User: The target is a DUF4926 domain-containing protein from Nocardia. The site in question is awkward: exposed strands and loops put greasy and aromatic residues such as Trp22, Val39, Met40 and Tyr42 close to acidic ones such as Glu4, Asp44 and Glu51. A binder has to cover the first kind without wasting the charge of the second. The starting point is a 72-residue helical minibinder, for which the model finds no placement it trusts. All structures and binding outcomes here are computed from a model's view of the interface, not measured.
Target sequence: MFHEFDSVRLKRELSADTHHSWPGIPTQHLPRGARGTVVMVYHDGDTTAYEVEFVSEDGATEALLTLTQDDLETD
Starting binder sequence: SFEEAFEIYEEESREALKELKEEGASDQERNFVAFQFLRDFKAALEEMNGSEEEKQTELFRLSQTLKEILEQ

The predicted pose of the binder on its target:
């Protein structure tokens, strides 16, 4: 279970054509272990979804994705 | 009511995001503002009477609406 503003990592890589960022954010390849920050948590019955922001070393947003707990691990 | 709150936030966010686009704001700036509306709506829902399930449904609904607005 993750909370808003938690630091998380991807369990597996995501290629540019297998994930869907918010409109206008470039879709980029994200490696396994890419670090992100949870910016919103949604609960829908038994399912929890997260909006996760992935930032580059210089602070630019590289992706903003809706992911599930199965996609993420504790950082 | 949840419906009235949703309509207010949808209308306000749509207008604000339209103005930002007309002013030449970047996509990142528009996404930031959209998330601010979403956070404000979440706070408003927390102050209202109703089930947590209903509140989460409305919050998710606005997030999807904001994505549609940003595509315009």
């Amino acid at each position: 279970m993750f909370h808003e503003f938690d630091s998380v990592r991807l369990k597996r890589e995501l290629s540019a054509d297998t994930h869907h960022s918010w409109p206008g954010i470039p879709t980029q390849h994200l490696p396994r272990g890419a670090r992100g920050t949870v910016v919103m948590v949604y609960h829908d019955g038994d399912t929890t979804a997260y909006e996760v922001e992935f930032v580059s070393e210089d602070g630019a947003t590289e992706a903003l994705l809706t992911l599930t707990q199965d996609d993420l691990e504790t950082d | 009511s949840f419906e009235e709150a949703f309509e207010i936030y949808e209308e306000e966010s749509r207008e604000a995001l339209k103005e930002l686009k007309e002013e030449g704001a970047s996509d990142q700036e528009r996404n930031f503002v959209a998330f601010q509306f979403l956070r404000d709506f979440k706070a408003a829902l927390e102050e209202m009477n109703g089930s947590e399930e209903e509140k989460q449904t409305e919050l998710f609904r606005l997030s999807q609406t904001l994505k549609e607005i940003l595509e315009q």
Take p.Asp27Asn, in the binder's helix 2. Is this swap harmful or helpful to the predicted complex?

Reply: Neither; the prediction is roughly neutral. The parent, here the starting design, has no trusted placement, and the variant has none either. There are therefore no reliable contacts to compare at residue 27. The swap removes a negative charge while keeping a similar size, but the model gives no basis for saying what that does at the interface. The parent stays as it is.

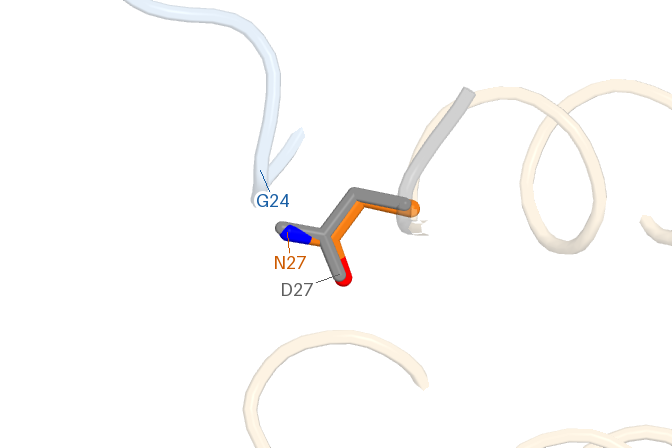
Close-up of p.Asp27Asn, with the old side chain in gray, the new one in orange and the target's Gly24 in blue. In every panel, a dashed line is a polar contact in that particular model; the text follows the consensus of the predictions, so the two can differ.

User: Now p.Phe32Asn, also in helix 2. True or false: with this swap, the binder is predicted to bind the target less well than the parent.

Reply: False; it is predicted to bind far better. The model now settles on a placement, which it could not do for the parent. Yet Asn32 itself makes no lasting contact with the target, so the gain does not come from a new interaction at this residue. One inference is that a polar side chain suits a position that is not covered by the target better than a large greasy one does. This swap is carried forward, and the design with Asn32 becomes the parent.

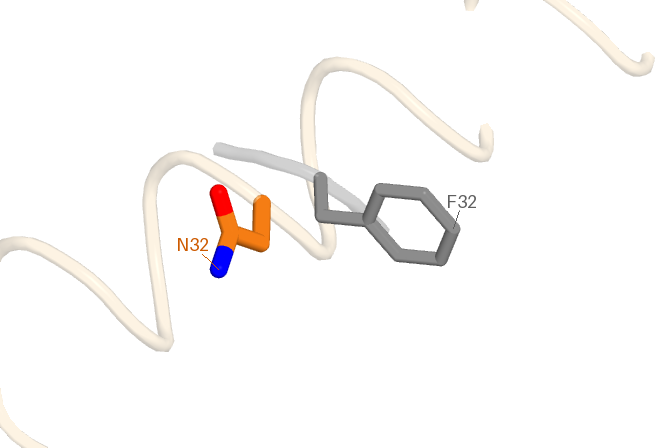
Close-up of p.Phe32Asn, with no target residue close enough to be drawn.

User: How would p.Leu66Glu, in helix 3, change the predicted interaction with the target?

Reply: It would weaken it greatly, according to the model. In the parent, Leu66 lies against the target's Trp22, a greasy side chain on a large aromatic one. With Glu66 the trusted placement is gone. As this is the only swap in the trial, the loss belongs to it. The likely reason is that a negative charge is a poor replacement for a greasy contact with Trp22. The parent keeps Leu66.

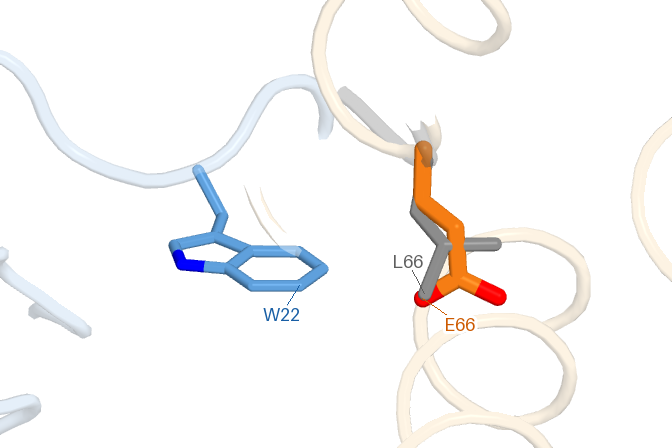
Close-up of p.Leu66Glu beside the target's Trp22.

User: Pick the right word for the predicted binding of p.Glu53Asp + p.Leu66Phe, both in helix 3: stronger or weaker?

Reply: Weaker, by a large margin. In the parent, Glu53 hydrogen-bonds to the target's His43 and rests against it, while Leu66 covers Trp22. The variant has no trusted placement, so neither contact can be relied on. Asp keeps the charge of Glu but is shorter, and Phe is bulkier than Leu; either change could plausibly disturb the fit. The trial cannot say which matters more, and neither swap is kept.

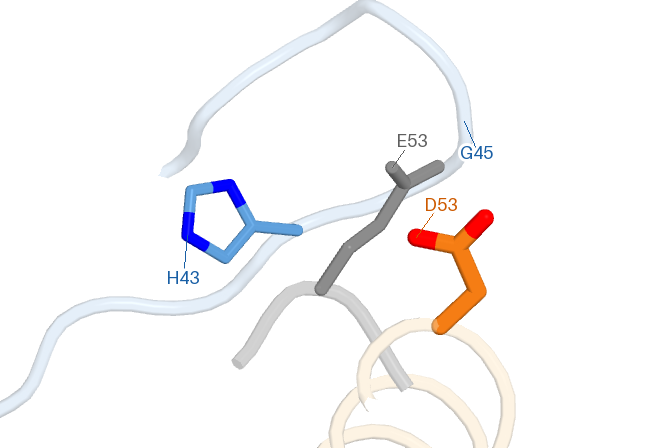
Close-up of p.Glu53Asp near the target's His43 and Gly45.

User: Briefly: p.Ala34Val + p.Leu70His, the first in helix 2 and the second in helix 3, and predicted binding?

Reply: Impairs it, and severely. Ala34 has only a marginal contact with the target's Trp22 in the parent, whereas Leu70 packs against both Trp22 and Pro23. The variant loses its trusted placement. His is more polar than Leu, so it may be a poorer partner for that greasy pair, but the added bulk of Val34 could also contribute. The parent is unchanged.

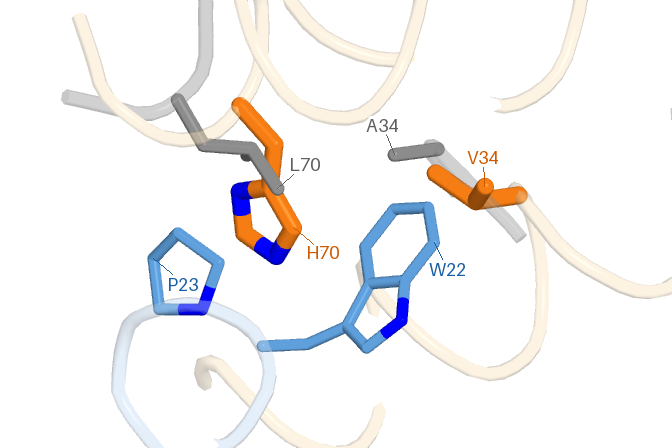
Close-up of p.Leu70His and p.Ala34Val beside the target's Trp22 and Pro23.

User: What about p.Ser63Ala in helix 3? Is it harmful or helpful to the predicted complex?

Reply: Harmful, and strongly so. Ser63 sits against the target's Trp22 and Tyr42 in the parent; with Ala63 the model no longer trusts any placement. The swap stands alone, so the predicted loss is its own. It removes little more than a hydroxyl group, and the parent's contacts show no hydrogen bond from Ser63 to the target. They do not explain why so small a change costs so much. Ser63 stays.

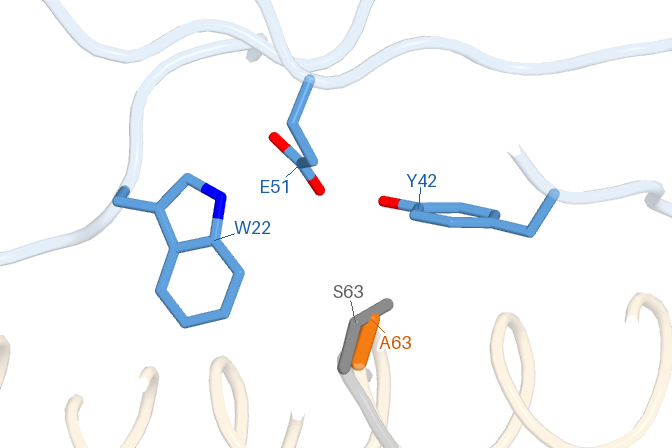
Close-up of p.Ser63Ala near the target's Trp22, Tyr42 and Glu51.

User: True or false: with p.Glu53Asp + p.Leu70Phe, both in helix 3, the binder is predicted to bind less well than the parent.

Reply: True; it is predicted to bind far less well. The parent's Glu53 hydrogen-bonds to and packs against the target's His43, and its Leu70 covers Trp22 and Pro23. The variant has no trusted placement. Phe is greasy like Leu, so lost greasiness is not the issue at residue 70; its larger size may be. The shorter Asp53 is an equally open suspect, and the pair leaves the question unsettled. Both original residues remain in the parent.

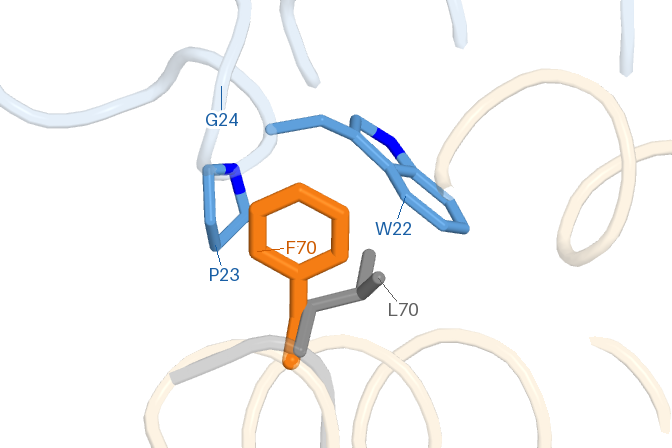
Close-up of p.Leu70Phe, laid onto the earlier design's pose, beside the target's Trp22, Pro23 and Gly24.

User: How would p.Asn31Leu + p.Lys67Arg, in helices 2 and 3, change the predicted interaction?

Reply: It would weaken it greatly. In the parent, Asn31 packs on the target's Trp22 and Ile25 and hydrogen-bonds to the backbone of Pro23. Leu31 keeps the packing and adds Leu64, but gives up that bond, as its side chain is not polar. Arg67 keeps Lys67's contacts with Trp22, Pro23 and Thr66, and adds a salt bridge to Glu51. Elsewhere, Leu38 loses Trp22 and Glu53 loses His43. The local gains therefore do not account for the poor result, and the two swaps cannot be judged separately. Neither is carried forward.

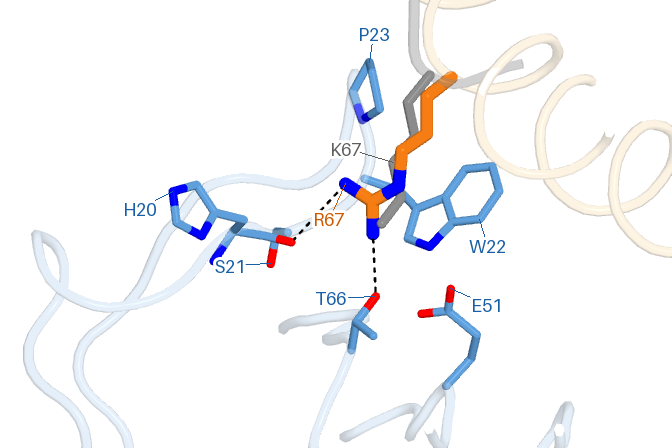
Close-up of p.Lys67Arg near the target's His20, Ser21, Trp22, Pro23, Glu51 and Thr66.

User: Pick the right word for the predicted binding of p.Phe35Trp + p.Glu53Lys, in helices 2 and 3: stronger or weaker?

Reply: Stronger, by a large margin. Phe35 already spans the target's Trp22, Val39, Met40, Glu51 and Leu64, and Trp35 covers the same five with a larger aromatic surface. At residue 53, the hydrogen bond to His43 goes, but Lys53 still packs there and gains a salt bridge with Asp46. Positive Lys plausibly suits that acidic neighbor better than negative Glu. Leu38 loses its contact with Tyr42. The improvement belongs to the pair, not to either swap alone. Both are carried forward, so the parent now has Asn32, Trp35 and Lys53.

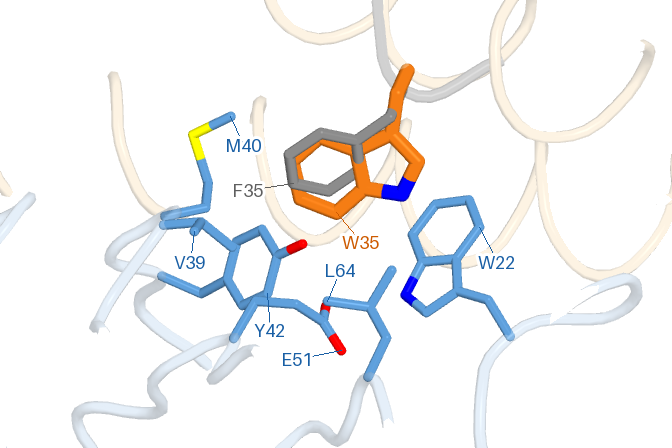
Close-up of p.Phe35Trp among the target's Trp22, Val39, Met40, Tyr42, Glu51 and Leu64.

User: Briefly: p.Trp35Gly + p.Ser63Asp, in helices 2 and 3, and predicted binding?

Reply: Impairs it, severely. Trp35 reaches five target residues in the parent, from Trp22 to Leu64, and Ser63 packs against Trp22 and Tyr42. The variant loses its trusted placement. Gly has no side chain to replace the broad cover of Trp, which is probably a large part of the loss, though the new charge at Asp63 may add to it. The parent keeps Trp35 and Ser63.

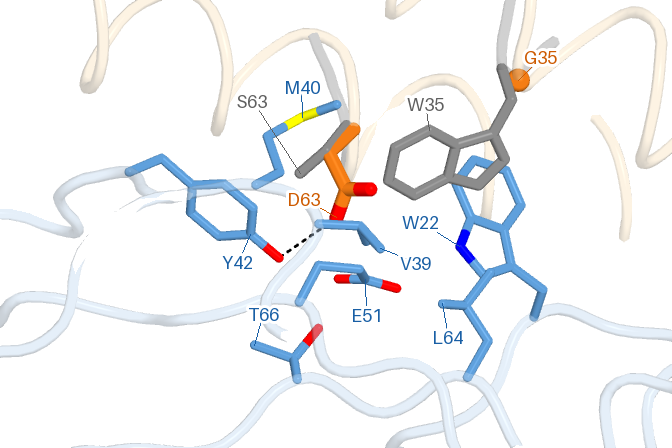
Close-up of p.Trp35Gly and p.Ser63Asp among the target's Trp22, Val39, Met40, Tyr42, Glu51, Leu64 and Thr66.

User: Is p.Lys42Pro + p.Lys53Arg, in helices 2 and 3, harmful or helpful to the predicted complex?

Reply: Harmful, and strongly so. In the parent, Lys42 forms a salt bridge with the target's Glu4 and packs on Met40; Pro42 has no lasting contact with the target. Arg53 keeps Lys53's packing on His43 and its salt bridge with Asp46, and adds a hydrogen bond to the backbone of Gly45. Asn31 also loses its bond to Pro23, and Ser63 its contact with Trp22. The likelier culprit is Pro42, which has no charge to offer Glu4, but the trial does not isolate it. Both Lys residues stay.

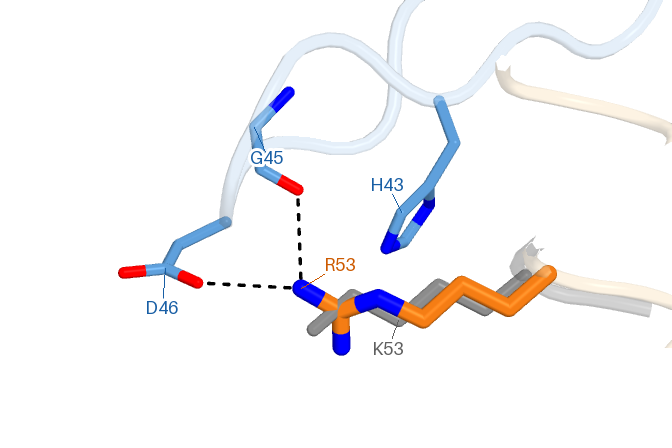
Close-up of p.Lys53Arg near the target's His43, Gly45 and Asp46.

User: True or false: with p.Leu59Met + p.Leu66Tyr, both in helix 3, the binder is predicted to bind less well than the parent.

Reply: True; the predicted binding is plainly worse, though the drop is not among the largest. At the swapped residues little is lost: Met59 keeps the target's Tyr42 and gains Met40, and Tyr66 still packs on Trp22. The losses lie elsewhere, where Asn31 gives up Pro23 and Ile25, and Leu38 gives up Met40. Tyr is larger and more polar than Leu, which may unsettle the fit around Trp22, but the paired swaps leave that unproven. The parent keeps both Leu residues.

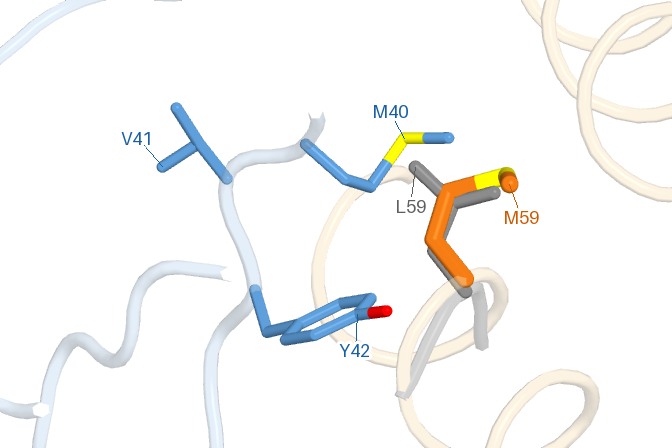
Close-up of p.Leu59Met near the target's Met40, Val41 and Tyr42.

User: How would p.Trp35Tyr + p.Leu38Phe, both in helix 2, change the predicted interaction?

Reply: It would weaken it greatly. Trp35 covers the target's Trp22, Val39, Met40, Glu51 and Leu64 in the parent, and Leu38 packs beside it on Trp22 and Met40. With Tyr35 and Phe38 there is no trusted placement. Both new residues are aromatic, so aromatic character alone does not appear to be enough here; the changes in size may matter. Which swap does more harm is unknown. Neither is kept.

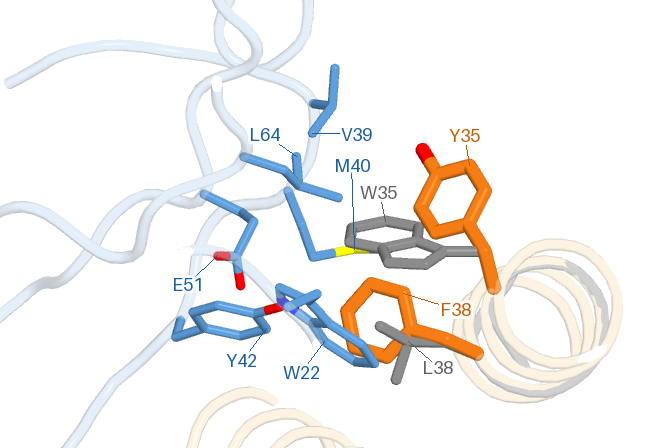
Close-up of p.Trp35Tyr and p.Leu38Phe, laid onto the earlier design's pose, among the target's Trp22, Val39, Met40, Tyr42, Glu51 and Leu64.

User: Pick the right word for the predicted binding of p.Asn31Leu + p.Thr57Tyr, in helices 2 and 3: stronger or weaker?

Reply: Stronger, by a plain margin. Asn31 bonds to the backbone of the target's Pro23 and packs on Ile25 in the parent; Leu31 gives up the bond and packs on Trp22 and Ile25. Thr57 has only a fleeting contact with His43, while Tyr57 packs on Asp44 and Gly45. The larger side chain at 57 probably helps by covering more of the target, but the gain is shared between the swaps. Both are carried forward, and the parent now has Leu31, Asn32, Trp35, Lys53 and Tyr57.

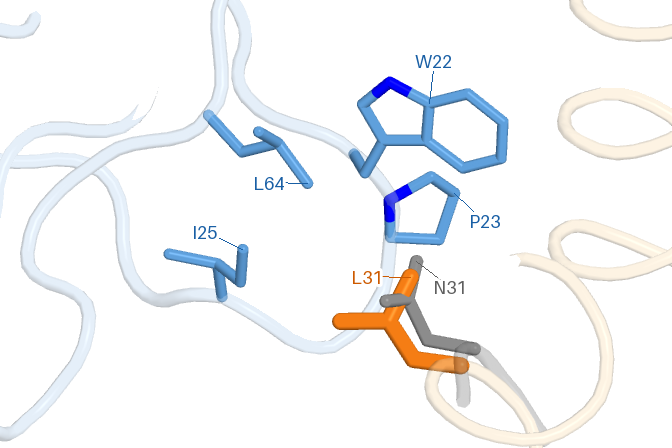
Close-up of p.Asn31Leu near the target's Trp22, Pro23, Ile25 and Leu64.

User: Briefly: p.Trp35Phe + p.Gln56Leu, in helices 2 and 3, and predicted binding?

Reply: Impairs it, by a large margin. Oddly, the contacts hardly change. Phe35 touches the same five target residues as Trp35, and Leu56 still packs on Val41, Tyr42 and His43. The hydrogen bond between residue 56 and His43 also survives, since it runs backbone to backbone. Leu38 even gains Tyr42, and Phe60 gains His43. The contacts do not explain the result; the smaller aromatic at 35 or the lost polarity at 56 could each be involved. The parent keeps Trp35 and Gln56.

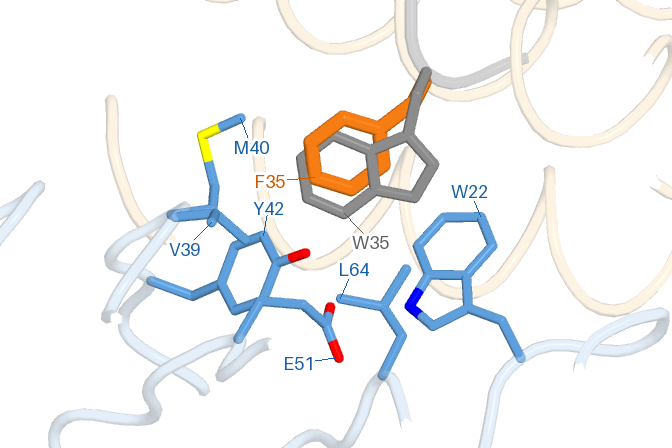
Close-up of p.Trp35Phe among the target's Trp22, Val39, Met40, Tyr42, Glu51 and Leu64.

User: Is p.Leu31Glu, in helix 2, harmful or helpful to the predicted complex?

Reply: Harmful, and strongly so. Leu31 packs on the target's Trp22 and Ile25 in the parent. Glu31 keeps Ile25 and touches Pro23 and Gly24, but loses Trp22. Tyr57 also loses Gly45, and Ser63 loses Trp22. This swap is alone, so the predicted harm is its own, probably because a charged side chain is a poor match for this greasy patch. Leu31 stays in the parent.

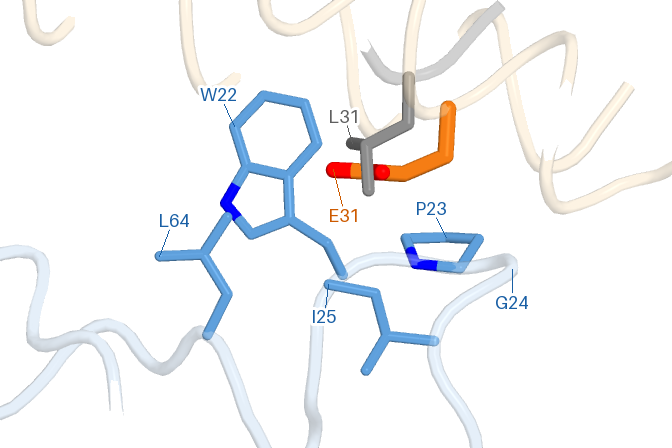
Close-up of p.Leu31Glu near the target's Trp22, Pro23, Gly24, Ile25 and Leu64.

User: And p.Tyr57Asp in helix 3: true or false, the binder is still predicted to bind as well as the parent?

Reply: False; it is predicted to bind far less well. Tyr57 packs on the target's Asp44 and Gly45, whereas Asp57 places a negative charge close to Asp44, which is also negative. Repulsion between them is the likely reason, and no other swap clouds the picture. Nearby, Lys53 loses His43, and Gln56 loses Val41 and Tyr42. The parent keeps Tyr57.

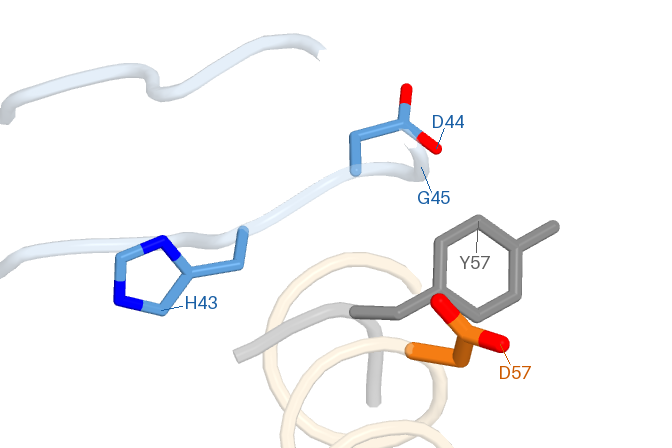
Close-up of p.Tyr57Asp near the target's His43, Asp44 and Gly45.

User: Which design comes out best overall, and what does this target want from a binder?

Reply: The best is the parent as it now stands: the starting design with p.Asn31Leu + p.Phe32Asn + p.Phe35Trp + p.Glu53Lys + p.Thr57Tyr. It is predicted to bind far better than the start, though whether it really binds is unknown.
Final binder sequence: SFEEAFEIYEEESREALKELKEEGASDQERLNVAWQFLRDFKAALEEMNGSEKEKQYELFRLSQTLKEILEQ

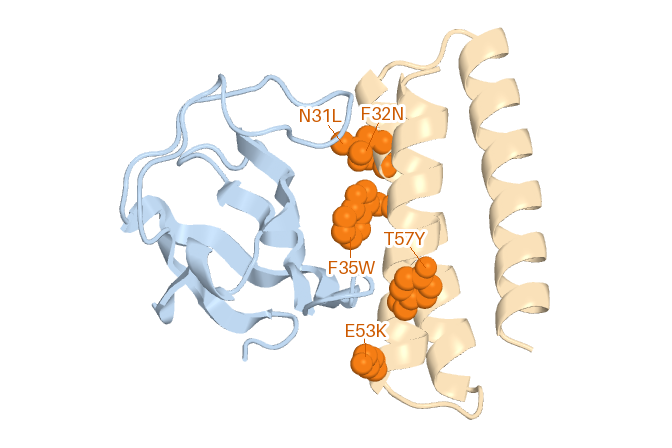
The whole final complex, with the target in pale blue, the binder in pale orange and the side chains that differ from the start as orange spheres.

The predictions favor a greasy cover over the target's Trp22, supplied by Leu31, Trp35, Leu38, Leu66 and Leu70. Glu is clearly disfavored at 31 and 66, where it was tried alone. Trp looks best at 35, since Gly, Tyr and Phe all came with losses, but always alongside a second swap. Bulkier aromatics at 38, 66 and 70 also fared poorly, again only in pairs.

Along the strand, Gln56, Leu59, Phe60 and Ser63 cover the stretch from Met40 to Asp44. Ser63 is best left alone: even Ala is predicted to be costly there, for reasons the contacts don't reveal.

At the acidic edges, positive or uncharged side chains are favored. Lys42 pairs with Glu4, Lys53 packs on His43, and Tyr57 rests on Asp44 and Gly45, where Asp is predicted to do serious harm. Lys67 bonds to Thr66 and packs on Trp22 and Pro23. Pro at 42 is best avoided, though that evidence comes from a pair. Finally, Asn32 shows that a residue without lasting target contact can still matter: a polar side chain is strongly favored there over Phe.